# Tuning a nanobody against an Actinomycetes response regulator

The target is a response regulator transcription factor from Actinomycetes, possibly just one domain of it: AAAAGNAYLSPAPPRHVADALSATGATTRGEAARRRLNGLTTREREVLALLGEGLSNADAGRRLHMSEATVKTYVSRILTKLDCGNRVQAALLARDAGLQPGGLQPGGR

The starting binder is a 113-residue nanobody: DVQLQASGGGSVQAGGSLRLSCVASQNLNSKWNVGWYRQVPGSQRERVALIFSGRPEYAGSVEGRFTISRDNAKNSIYLQMNNLKPEDSAVYYCRAVFDGAYWGQGTQVTVSS

The two are predicted to dock like this:
């Protein structure tokens, strides 16, 4: 009901803070996703990018010159480190972060 | 399709011990990362203990009191919980991860003060 804001004139955040939170909300999904990837090694990120493209473990192995068994080990590490429930969640996180095969481009100059 | 079945929960007085077990429906070899998580109603599930690349890791709140172990011949994962505190009350879930992630059904742990 309406009383939550009414019982006291709780100060709403200043307009600039509210605006920043809205803009930050739109921007931070990609930034938050990228921060979650910081704990991954370079090879883990390479594997994750290919999961984001939907490659099988065998196809990812061919692309990265590693065995399918080695890819499975990287997938296990990725899902564990990111606390993802499945490959789809990991792939979605990769897409949110803008992760591409070959890794993220160094600082966008 | 991996099924995990957790057991061993129950009620215990503070300071007591419990041992949780989790049995997998298929062979878990040493390449699987395995762990225990817990959830209090209204909160997100939190990691308690993990065997990651063969090495145990623990949440700070349980370090020194809980021990995770595995027996690959029995397809089993264990959590020995000593010196239990009321804050340890939760539903405990096992998890096994290889190229997919799988959860067990929860087992309730209740610690009375």
């Amino acid at each position: 009901a309406a009383a939550a804001g009414n019982a006291y004139l709780s100060p709403a955040p200043p307009r600039h803070v509210a605006d920043a939170l809205s803009a930050t909300g739109a921007t931070t999904r990609g930034e938050a996703a990228r921060r979650r990837l910081n704990g991954l090694t370079t090879r883990e990120r390479e594997v994750l990018a290919l999961l984001g493209e939907g490659l099988s473990n065998a196809d990812a192995g061919r692309r990265l010159h590693m065995s399918e068994a080695t890819v499975k080990t990287y997938v296990s590490r990725i899902l564990t480190k990111l606390d993802c429930g499945n490959r789809v969640q990991a792939a979605l996180l990769a897409r949110d972060a803008g992760l591409q095969p070959g890794g993220l481009q160094p600082g966008g100059r | 399709d991996v099924q995990l079945q957790a057991s061993g929960g129950g009620s215990v007085q503070a300071g007591g011990s419990l041992r949780l077990s989790c049995v997998a429906s298929q062979n878990l070899n040493s390449k699987w990362n395995v762990g225990w998580y817990r959830q209090v109603p209204g909160s997100q599930r939190e990691r308690v203990a993990l065997i990651f690349s063969g090495r145990p890791e623990y949440a700070g709140s349980v370090e020194g009191r809980f021990t995770i172990s595995r027996d690959n011949a029995k397809n089993s994962i264990y959590l020995q919980m000593n010196n239990l505190k009321p804050e340890d009350s939760a539903v405990y879930y096992c998890r096994a991860v290889f190229d997919g992630a799988y959860w067990g059904q929860g087992t309730q742990v209740t610690v009375s003060s």

The site includes target residues N57, K72, V75, S76, R77, L79, T80, K81 and R87 in helices, plus the loop from D83 to N86. The nanobody meets it with all three CDRs and part of its framework. Numbering is sequential along each chain, with no antibody scheme applied. Every structure and every verdict on binding here comes from computation, with nothing measured.

## Round 1: D99H

With D99H, predicted binding goes down. The binder's D99, in CDR3, hydrogen-bonds to target N57, while the histidine variant has no reliable docked arrangement. A rigid ring may be poorly shaped to keep that bond. D99 stays.

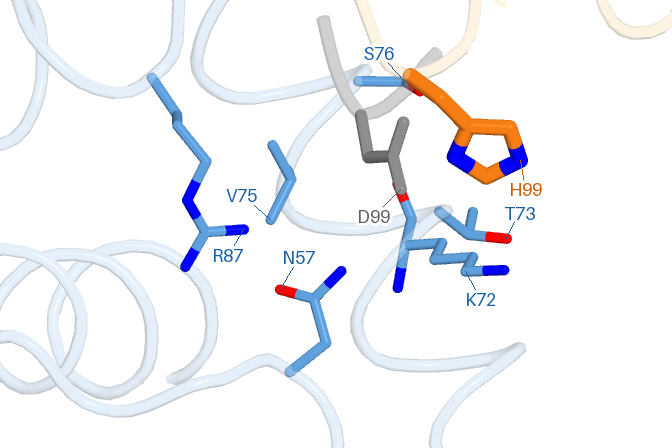
D99H near target N57, K72 and R87, with the old side chain gray, the new one orange and target residues blue. In every panel, a dashed line is a polar contact in that particular model; some don't hold up in repeat predictions, and the text doesn't count them.

## Round 2: N33D

The N33D variant is modelled to bind worse. N33, in CDR1, hydrogen-bonds to target S76 and T80 and rests against T80. Aspartate is nearly the same shape, but it adds charge and cannot donate a hydrogen bond, which may explain why the complex becomes uncertain. N33 stays.

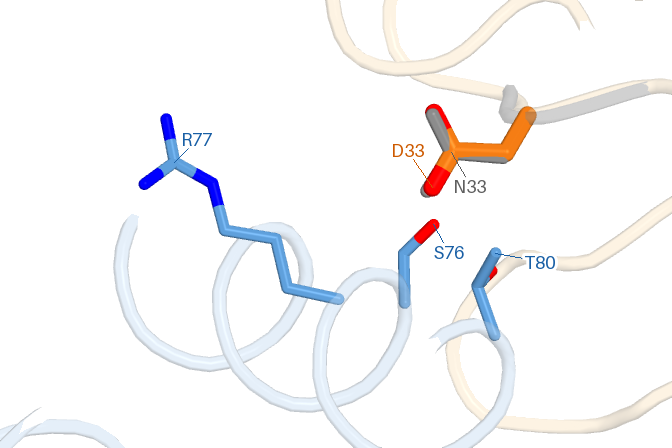
N33D overlaid on the earlier pose, beside target S76, R77 and T80.

## Round 3: R95I

R95I is predicted to be unfavorable for binding. The CDR3 arginine forms a salt bridge with target D83 and a hydrogen bond to the backbone of C84. Isoleucine's side chain can do neither, the likely reason no dependable binding mode emerges. R95 stays.

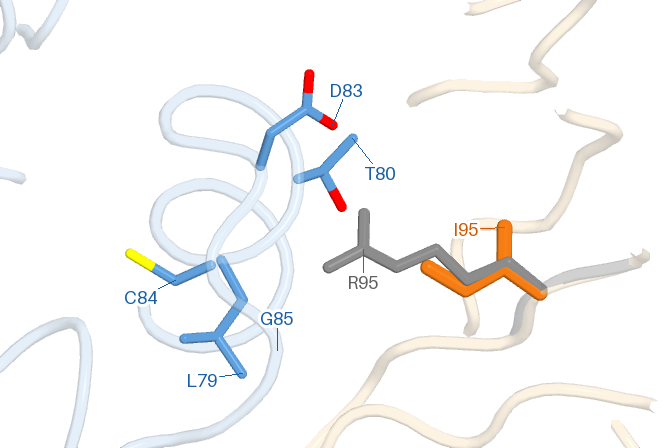
R95I overlaid on the earlier pose, near target D83 and C84.

## Round 4: K31A, D99W, G100F

Once K31A, D99W and G100F are made, the binder is expected to grip more loosely than the best design so far. Originally, K31 in CDR1 grazes target S76, G100 in CDR3 grazes L79, and D99 bonds to N57. The variant's placement is unclear. Adjacent aromatics could crowd the loop, but the effects can't be separated, and none is kept.

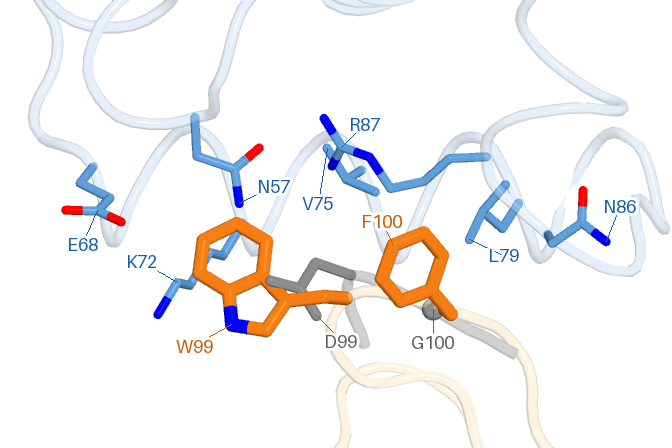
D99W and G100F overlaid on the earlier pose, near target N57, K72 and L79.

## Round 5: F98Y

With F98Y, computed binding stays about the same. Either ring at this CDR3 position lies against target K72, and the backbone hydrogen bond with target S76 persists. The added hydroxyl finds no evident partner, so F98 remains.

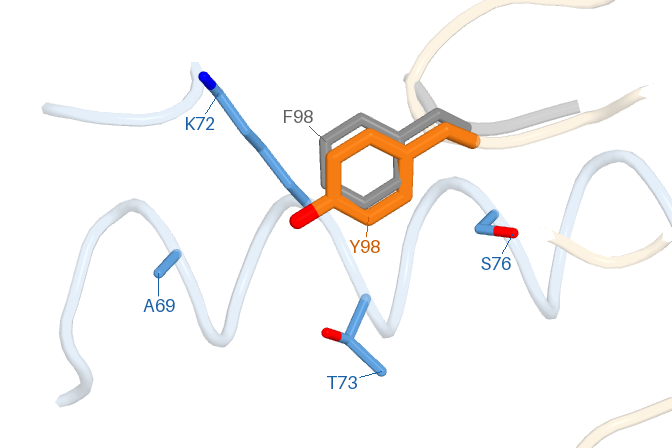
F98Y beside target K72 and S76.

## Round 6: R95W, V97I, F98Y

The variant combining R95W, V97I and F98Y is predicted to bind worse. It can't be placed with confidence, leaving the old contacts of these CDR3 residues with target K72, S76, L79 and D83 in doubt. Losing the R95 salt bridge is the natural suspect given round 3, though this round doesn't isolate it. The set is dropped.

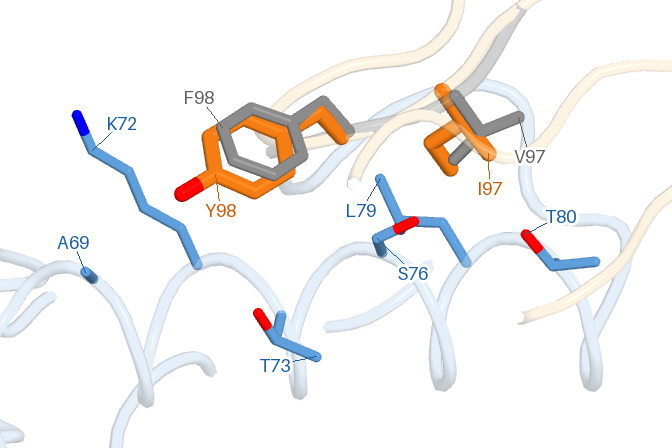
V97I and F98Y overlaid on the earlier pose, near target K72, S76, L79 and T80.

## Round 7: V97I

V97I alone is favorable for predicted binding. Valine sits against target S76 and L79, whereas isoleucine sits against L79 and T80, and both make a backbone hydrogen bond to S76. The extra carbon plausibly fills this partly nonpolar patch better. This becomes the best design so far, showing how a combination can hide a useful substitution.

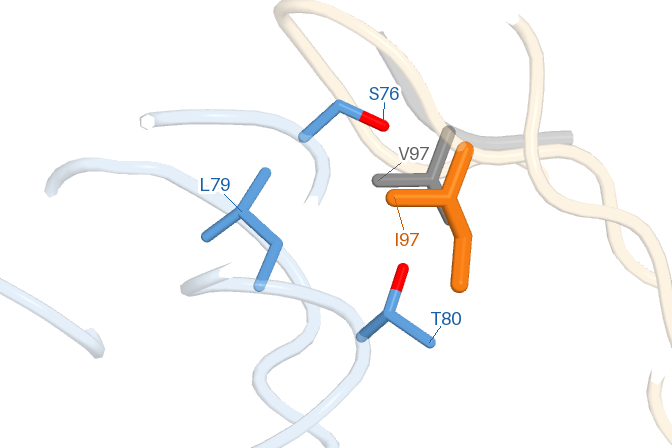
V97I among target S76, L79 and T80.

## Round 8: L28I, S53N, G100E

With L28I, S53N and G100E in place, the modelled grip is looser. Position 28, in CDR1, has no lasting target contact either way. Position 53, in CDR2, still only brushes target R77, and position 100 brushes L79. However, the binder's D99 loses a salt bridge to target R87 that it makes in the V97I design. The effect may be indirect, with no clear culprit. The set is dropped.

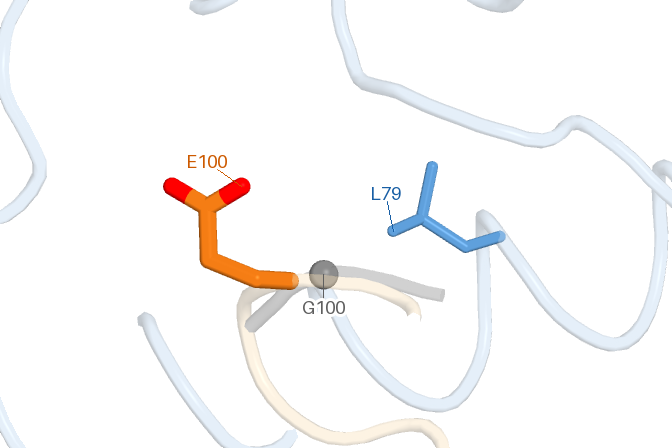
G100E beside target L79.

## Round 9: D99E, G100T

With D99E and G100T, predicted binding goes up sharply. E99 keeps the hydrogen bond to target N57 and the contact with K72, but lacks D99's salt bridge to R87. T100 lightly touches target G85 as well as L79. These contacts don't explain so large a gain, and neither substitution can take sole credit. Both carry forward.

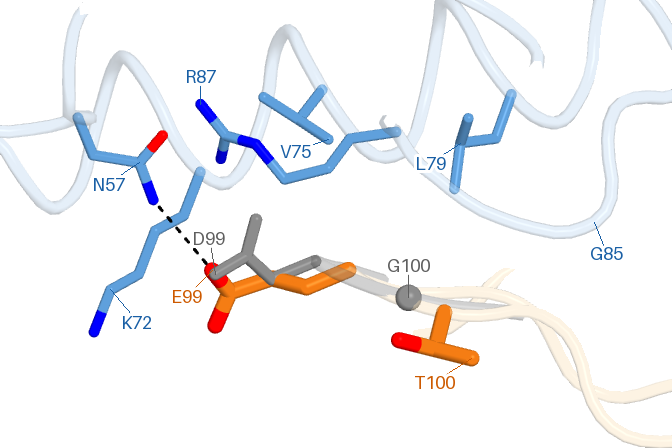
D99E and G100T near target N57, K72, L79, G85 and R87.

## Round 10: F52I, S53A, T100Q

The variant with F52I, S53A and T100Q is computed to bind worse. In CDR2, F52 spans target R77, T80 and K81, and S53 now hydrogen-bonds to R77. The smaller I52 no longer covers R77, and A53 has no hydroxyl to bond with. Q100 stays peripheral.

The binder's L50 and I97 also lose contact with target T80. New hydrogen bonds from binder N33 and R47 to the target backbone apparently don't compensate. The set is dropped.

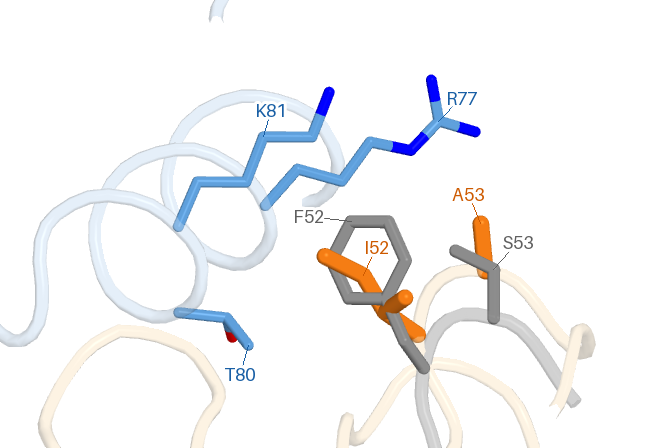
F52I and S53A beside target R77, T80 and K81.

## Round 11: L50E, S53A

L50E with S53A is predicted to be strongly unfavorable, with no trustworthy docking. L50, in CDR2, normally rests on target T80, so glutamate puts charge into a nonpolar contact, while alanine removes the hydrogen bond to target R77. Either could contribute, and neither is kept.

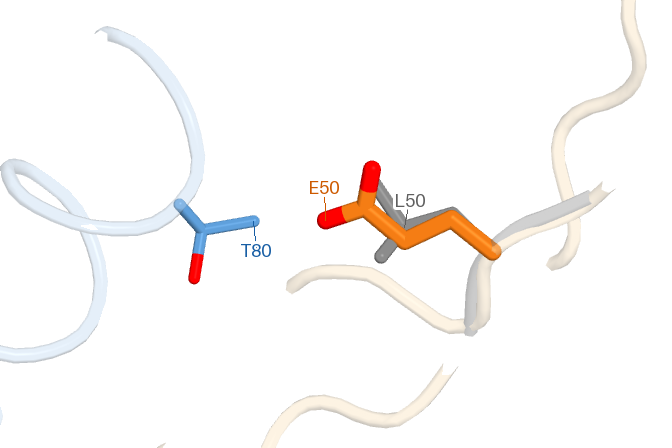
L50E overlaid on the earlier pose, beside target T80.

## Round 12: N33H, F98L, A101F

Once N33H, F98L and A101F are made, the expected grip is far looser and the complex is poorly defined. The substitutions disturb N33's bonds to target S76 and T80, F98's contact with K72 and S76, and A101's close fit at G85, where CDR3 and the target pair their backbones. Rings at 33 and 101 may be too bulky, but blame can't be assigned. None is kept.

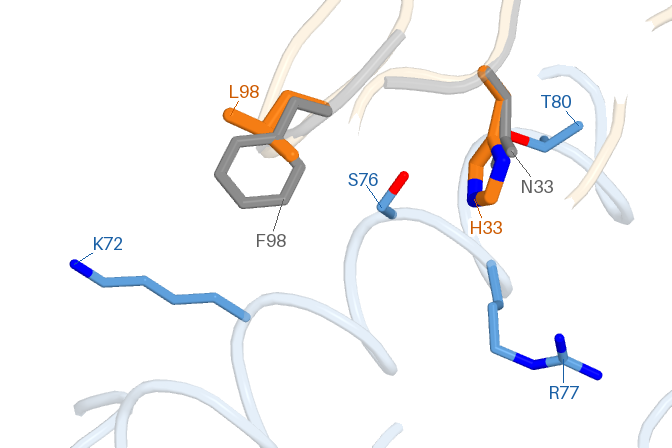
N33H and F98L overlaid on the earlier pose, near target K72, S76 and T80.

## Round 13: L28I, S53D, E99D

With L28I, S53D and E99D, modelled binding goes down. I28 remains off the interface, and D53 turns the hydrogen bond with target R77 into a salt bridge. The shorter D99 loses the bond to target N57 and only skims K72 and its neighbors, while binder F98 leaves target S76. Reach at 99 may matter more than the new charge pair. The set is dropped.

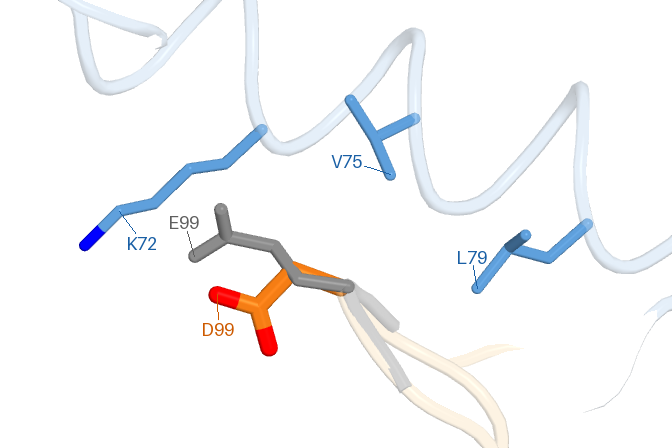
E99D near target K72, V75 and L79, with the old binder overlaid on the new pose.

## Round 14: L50F, R95Y

The L50F and R95Y variant is predicted to bind far worse. F50 still contacts target T80, but Y95 gives up the D83 salt bridge and finds no stable replacement. Binder I97 loses its hold on target S76 and T80, although F98 picks up a backbone bond to S76. Losing arginine again looks costly, though F50 may contribute. Neither is kept.

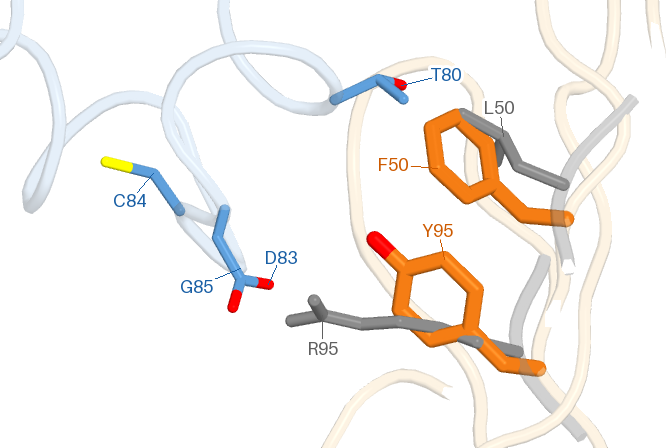
R95Y and L50F near target T80, D83 and C84.

## Round 15: L28I, E99Q, T100E

Together, L28I, E99Q and T100E are favorable for computed binding. Q99 keeps the bond to target N57 and the K72 contact, and adds contact with V75 and a hydrogen bond to the K72 backbone. Glutamine has glutamate's reach but can also donate hydrogen bonds, a plausible though unisolated source of the gain. I28 stays clear of the target, and E100 only grazes target L79, G85 and N86. All three carry forward.

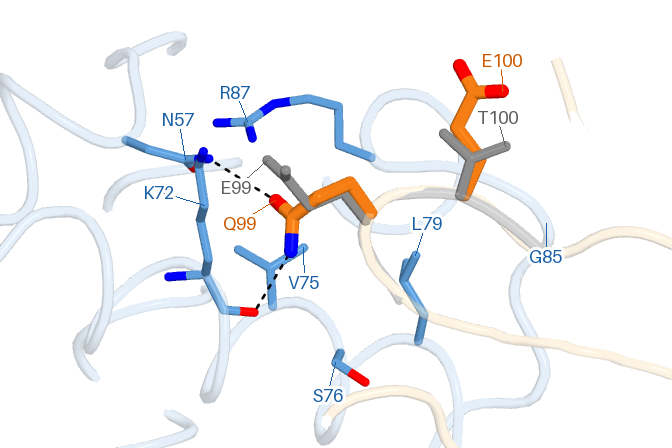
E99Q and T100E near target N57, K72, V75, L79 and G85.

## Round 16: N33L, S53E

After N33L and S53E, the predicted grip is far looser, and no convincing complex forms. Leucine can't reproduce N33's hydrogen bonds to target S76 and T80. Glutamate could in principle pair with target R77, as S53 does, but it is much longer. Their effects can't be separated, and neither is kept.

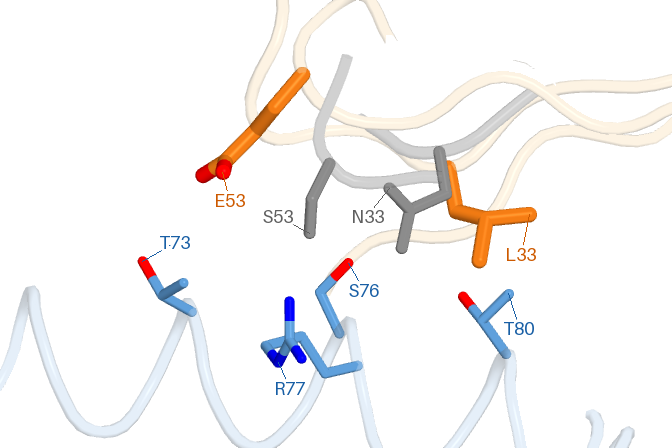
N33L and S53E overlaid on the earlier pose, near target S76, R77 and T80.

## What this target wants

The best design overall comes from round 15: DVQLQASGGGSVQAGGSLRLSCVASQNINSKWNVGWYRQVPGSQRERVALIFSGRPEYAGSVEGRFTISRDNAKNSIYLQMNNLKPEDSAVYYCRAIFQEAYWGQGTQVTVSS

It differs from the start by L28I, V97I, D99Q and G100E, and is predicted to bind far better, with a confidently modelled interface.

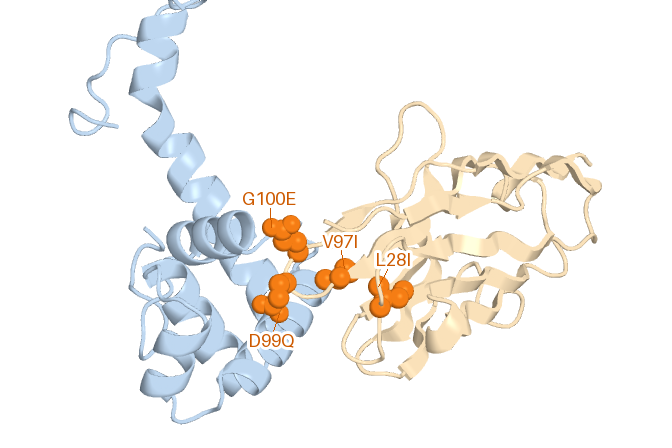
The final complex, with the target pale blue, the binder pale orange and the changed side chains as orange spheres.

The predictions favor keeping two polar anchors: the binder's N33 against target S76 and T80, and its R95 against target D83, which framework R47 also engages. Every variant replacing either anchor fares worse.

Around target L79 and T80, they favor nonpolar cover from the binder's L50, F52 and especially I97. Either phenylalanine or tyrosine at 98 suits target K72. At 99, the preference appears to be a long, flexible polar side chain that reaches target N57, with glutamine in the best combination. S53 supplies a small partner for target R77, and A101 fits against target G85, though neither is tested alone. Positions 28 and 100 make little or no direct contact.

The modelled results argue against rings at 99 and, more tentatively, against charge at 50 or bulk at 101. They also caution against chasing salt bridges for their own sake, since the largest step forward loses one and a variant that gains one falls behind.